Scientist: The starting design is a nanobody against an ATPase involved in DNA repair, possibly just one domain of it.

The target is: MKRLALALILASSSTTVLADQTLCLEKKYDSYVDASLNWYEDLVGITTQLNPELTDVGQWFLKGRTNHFKLNREAVHYYLSNDPSKVATEQPVEAWLKLEQKEIKVLASRSDKLGQLAKRTFEDRQSKPHNQNYELRTAFAELLSHPKKIDSALNKYNQSVTKLEEQRCN

The nanobody is: EVQLLESGGGEVQPGGSLRLSCAASGFTFSTYSMHWYRQAPGKQREWVSTILDDGDTLYAESVKGRFTISRDNAKNTLYLQMSSLRAEDTAVYYCARTDGDLGFRMVWGQGTLVTVKP

How does it sit?

Colleague: It has no reliably predicted placement. All structures and binding effects here are computed, not measured. Each candidate is compared with the parent sequence, the best design so far.

Scientist: Take Y to H at binder position 32, L to V at 58 and D to T at 99, none with dependable starting contacts. Is this candidate predicted to bind more strongly?

Colleague: No, it appears comparable. With a swap in each binding loop, it still finds no settled position.

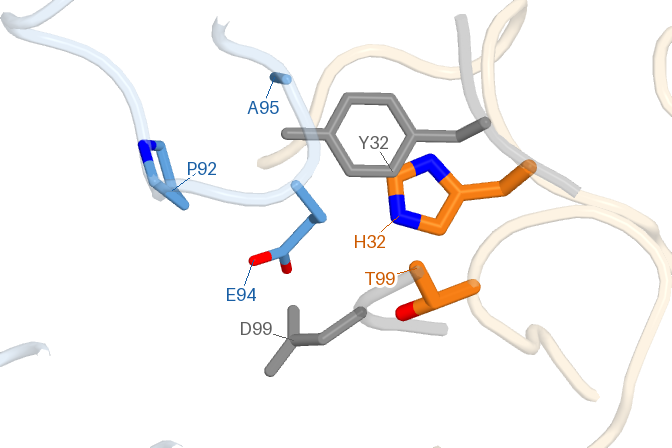
Binder swaps D to T at 99 and Y to H at 32 with target P92, E94 and A95, showing old side chains gray, new ones orange and target residues blue. Each close-up shows one of several predicted models, with close polar atoms joined by dashes; only those that persist from model to model count as bonds in the text.

Scientist: Does swapping Y to M at 32, D to E at 99 and G to E at 100 hurt?

Colleague: No, predicted binding is essentially unchanged. M32 finds no consistent partner, binder E100 grazes target H68 and K98, and E99 lies against target E94, where like charges probably offer little.

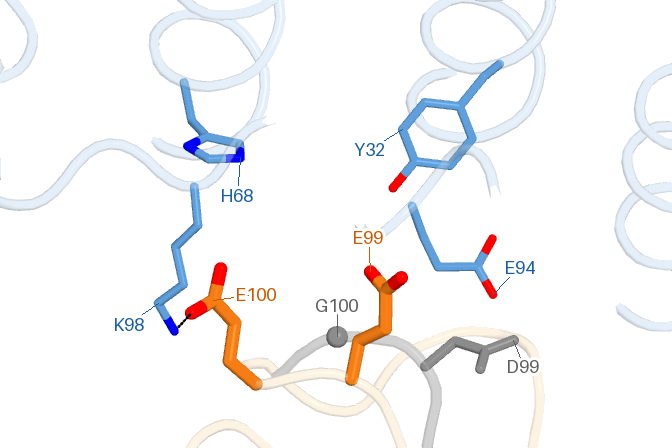
D to E at 99 and G to E at 100, with target Y32, H68, E94 and K98 and the old binder overlaid on the new pose.

Scientist: Is it correct that L to W at 52, D to Q at 56 and R to S at 105 outperform the parent sequence?

Colleague: Incorrect; predicted performance is on par. W52 rests on target R137, while Q56 and S105 only brush target R137 and N158 respectively, apparently too little to help.

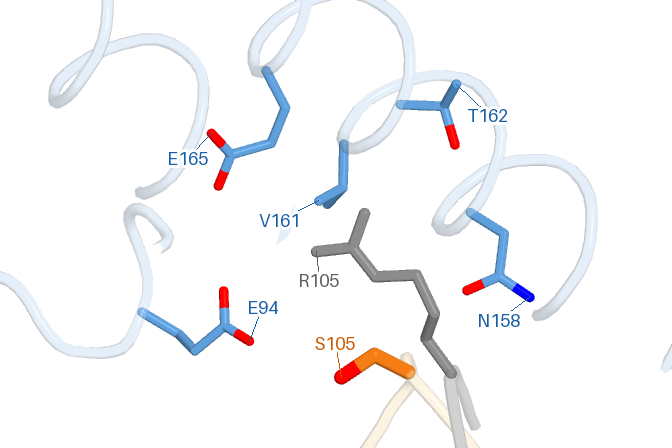
R to S at 105, with target E94, N158 and V161.

Scientist: Tell me whether T to L at 28, in CDR1, gains or loses affinity.

Colleague: Neither; predicted affinity is unchanged. The leucine skims target Q91 and A95, probably burying little surface.

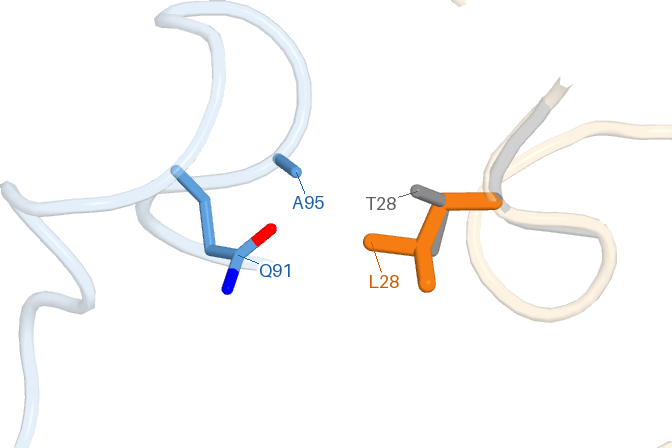
T to L at 28, with target Q91 and A95 and the old binder overlaid on the new pose.

Scientist: Is L to Y at 58, in CDR2, predicted to strengthen binding?

Colleague: Yes, it appears to bind far more strongly, and becomes the parent sequence. Y58 lies against target Y134 and R137 and hydrogen-bonds to N133. A broad ring with a polar tip plausibly anchors the loop.

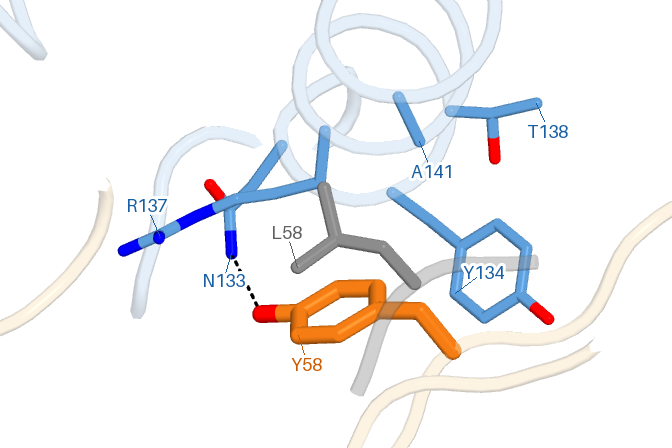
L to Y at 58, with target N133, Y134 and R137.

Scientist: Does Y to I at 58, replacing that ring and its bond to target N133, hurt?

Colleague: Yes, it greatly hurts predicted binding. Isoleucine still meets target Y134 and R137, but the hydrogen bond disappears. In this setting, aliphatic packing alone seems insufficient.

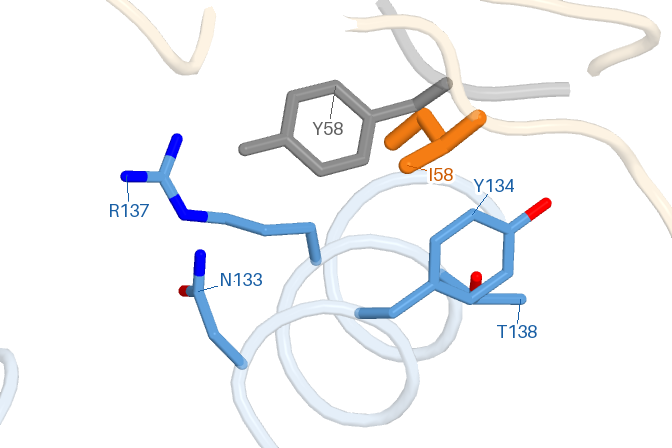
Y to I at 58, with target N133, Y134 and R137.

Scientist: Besides Y58's contacts, D53 salt-bridges to target K98 and R105 touches target V161. Is it correct that D to P at 53, Y to L at 58 and R to Q at 105 outperform the parent sequence?

Colleague: Incorrect; the candidate is predicted to underperform badly. The bonds from 53 and 58 vanish, Q105 makes only glancing contact, and CDR1 loses hydrogen bonds to target E94 and K98. New framework contacts with target A141 and E142 apparently cannot compensate.

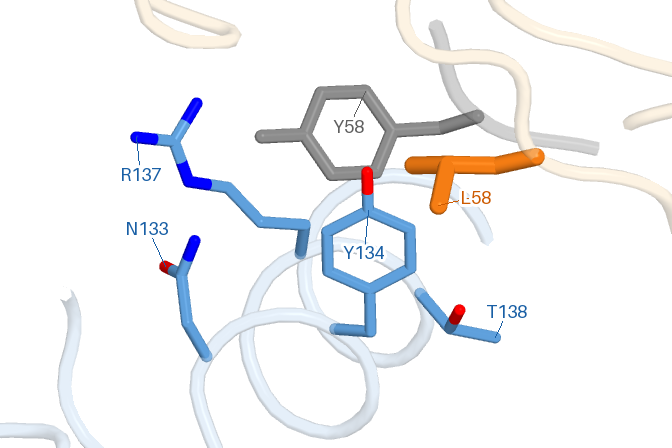
Y to L at 58, with target N133, Y134 and R137.

Scientist: T31 grazes target A95 and K98. Does T to H at 31 gain or lose affinity?

Colleague: Neither; computed affinity is about the same, so threonine stays. Histidine settles against target K98, seemingly too small a gain to matter.

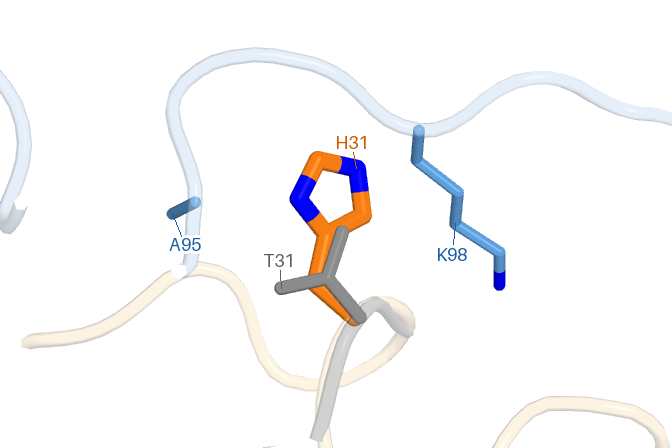
T to H at 31, with target A95 and K98.

Scientist: Consider T to L at 28, T to H at 31 and L to I at 102. Both threonines make faint contacts, while L102 sits against target Y40 and F140. Is stronger binding predicted?

Colleague: Yes, it appears stronger, and all three carry forward. L28 meets target Q91, H31 hydrogen-bonds to target A95's backbone, and I102 contacts target L43 and F140, keeping backbone bonds to W39 and Y40. CDR1 and CDR3 may both fit better, despite D53 losing its salt bridge. The first two swaps do little separately, but I102 is never tested alone, so credit stays shared.

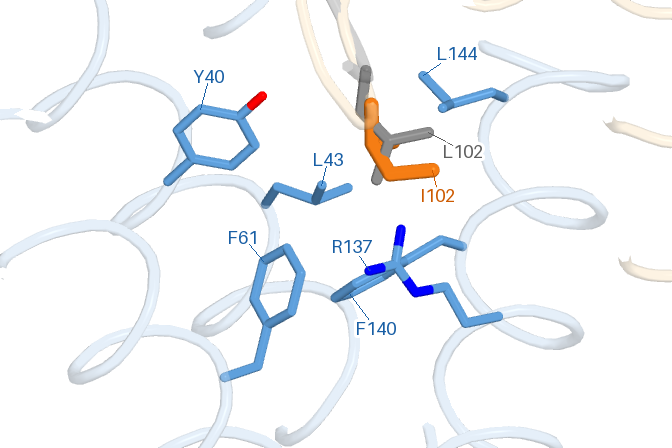
L to I at 102, with target Y40, L43 and F140.

Scientist: D101 salt-bridges to target R65 and R137, while L28 and Y58 keep their contacts. Does L to T at 28, Y to L at 58 and D to F at 101 hurt?

Colleague: Yes, predicted binding suffers greatly. F101 nestles against target Y40, R137 and F140 but cannot pair with the arginines' charges. Contacts with target Q91 and N133 go too, so several losses probably contribute.

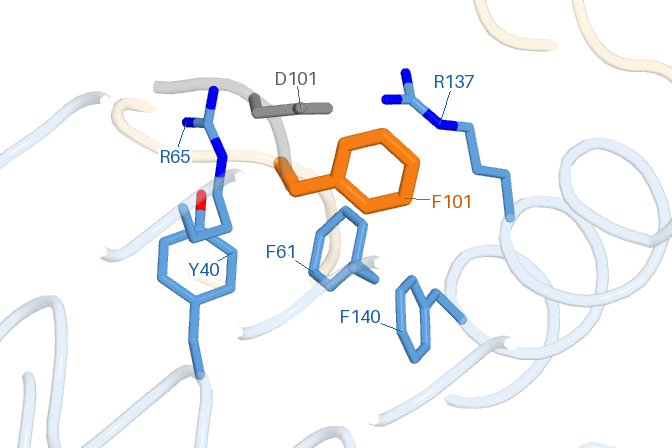
D to F at 101, with target Y40, R65, R137 and F140.

Scientist: S30 and D53 make backbone hydrogen bonds to target K98; R105 pairs with target E94 and lies along Y157 and V161. Is it correct that S to Q at 30, D to T at 53 and R to I at 105 do better?

Colleague: Incorrect; they are predicted to do far worse. Q30 and T53 merely brush target K98, I105 scarcely reaches target N158, and CDR1 loses its hold on target Q91 and A95. The interface seems to loosen broadly.

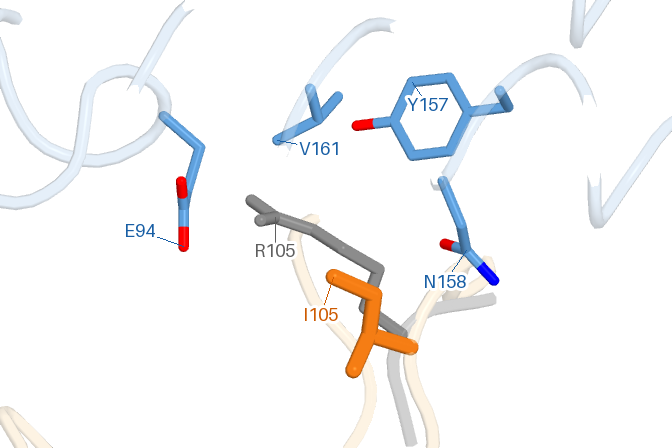
R to I at 105, with target E94, Y157, N158 and V161.

Scientist: H31, Y58 and D99 hydrogen-bond to target A95, N133 and Y157 respectively. Tell me whether H to D at 31, Y to Q at 58 and D to W at 99 gain or lose affinity.

Colleague: They lose a great deal of predicted affinity. The nanobody can no longer be placed reliably, so contacts cannot say which swap is responsible.

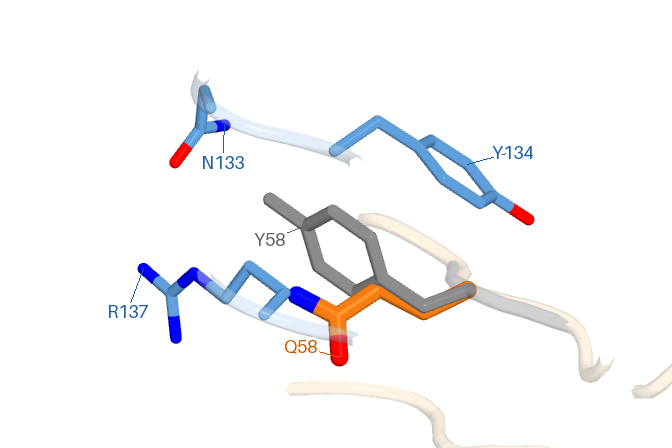
Y to Q at 58, with target N133, Y134 and R137 and the variant overlaid on the earlier pose.

Scientist: H31 bonds to target A95, binder Y32 bonds to target E94, and G103 skims target W39 and L144. Are H to L at 31, Y to F at 32 and G to M at 103 predicted to strengthen binding?

Colleague: No, it appears far weaker. M103 reaches target L144, and L31 and F32 retain some packing, but their side chains cannot hydrogen-bond. Backbone bonds to target K98 also go, although D53 regains its salt bridge. Losing this polar network is a plausible cause.

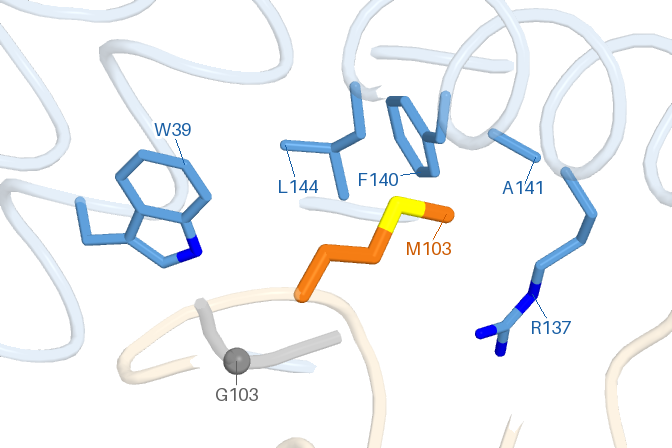
G to M at 103, with target W39, F140 and L144.

Scientist: L52 grazes target R137, Y58 bonds to target N133, and F104 contacts target W39, L154, Y157 and N158. Does L to D at 52, Y to I at 58 and F to V at 104 hurt?

Colleague: No, it helps predicted binding, and this becomes the parent sequence. D52 salt-bridges to target R137 in place of D101. I58 covers target Y134, R137 and T138, and V104 keeps target W39, L154 and Y157. D53 and D54 gain salt bridges to target K98, while R105 loses its own to target E94. Since I58 alone fares far worse than tyrosine, its companions or the changed background probably compensate.

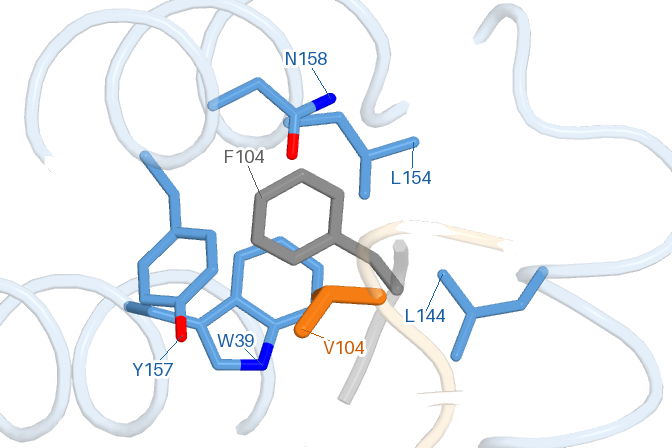
F to V at 104, with target W39, L154 and Y157.

Scientist: T57 lightly touches target Y134, G100 target Y40, and G103 target L144 and L154. Is it correct that T to N at 57, G to L at 100 and G to S at 103 outperform the parent sequence?

Colleague: Incorrect; they are predicted to underperform. N57 and S103 remain peripheral. L100 presses into target Y32, S36, W39, Y40 and Y157, but D101 loses its backbone bond to target Y40. Replacing the glycines may distort CDR3.

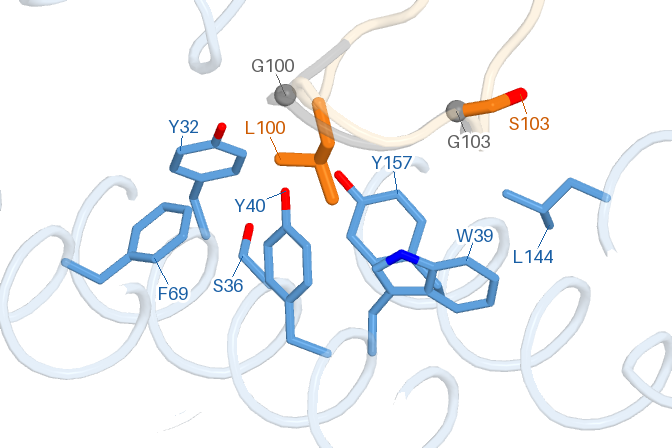
G to L at 100 and G to S at 103, with target W39, Y40, L144 and Y157.

Scientist: H31 bonds to target A95, I102 contacts target F140 and L144, and V104 target W39, L154 and Y157. Do H to T at 31, I to L at 102 and V to F at 104 gain or lose affinity?

Colleague: Predicted affinity falls sharply. T31 lacks the bond, L102 shifts to target F61 and F140 with a backbone bond to W39, and F104 keeps only target L154. Phenylalanine packs well there in earlier candidates, so its fit probably depends on its surroundings.

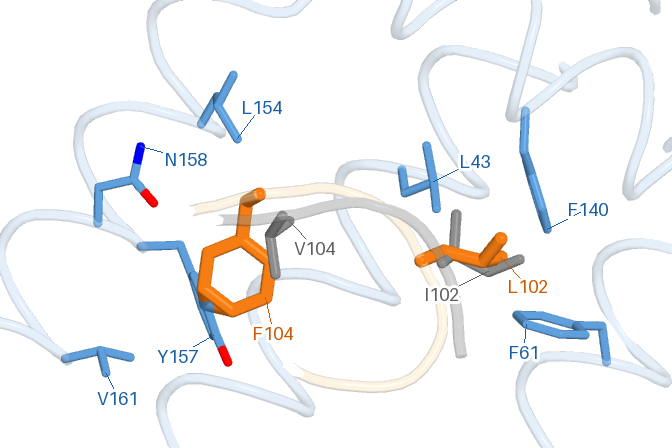
I to L at 102 and V to F at 104, with target F61, F140, L154 and Y157.

Scientist: Which design is best overall?

Colleague: The one carrying L28, H31, D52, I58, I102 and V104. It has a confidently modelled interface and is predicted to bind far better than the start.

Its sequence is: EVQLLESGGGEVQPGGSLRLSCAASGFLFSHYSMHWYRQAPGKQREWVSTIDDDGDTIYAESVKGRFTISRDNAKNTLYLQMSSLRAEDTAVYYCARTDGDIGVRMVWGQGTLVTVKP

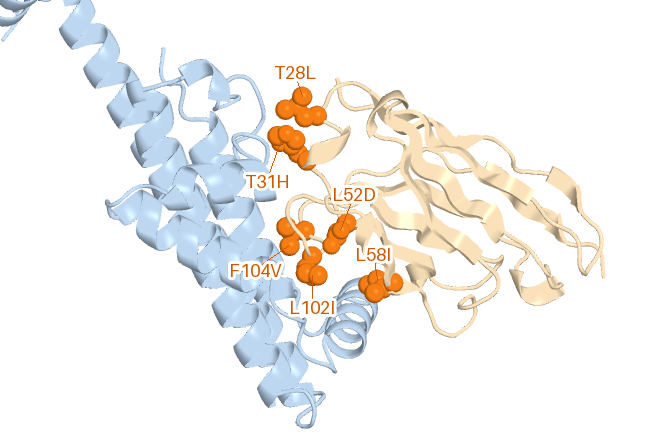
The whole final complex, with the target pale blue, the binder pale orange and side chains that differ from the start as orange spheres.

Scientist: What does this target want from a binder?

Colleague: The predictions favor acidic side chains facing its basic ones: binder D52 at target R137, D53 and D54 at target K98, and D101 at target R65. In CDR1 they favor hydrogen bonding, from H31 to target A95, binder Y32 to target E94, and S30's backbone to target K98, with L28 resting on target Q91.

In CDR3, compact hydrophobic residues suit the target's helices: I102 against F140 and L144, and V104 against W39, L154 and Y157. The long R105 spans target Y157, V161 and T162. Framework Q44 and W47 add contacts with target H146 and A141 respectively. Position 58 should cover target Y134 and R137; tyrosine has the clearest single-swap support, while isoleucine succeeds only alongside D52 and V104.

The predictions discourage trading polar anchors for hydrophobic bulk or replacing CDR3's glycines, though both warnings rest on grouped swaps.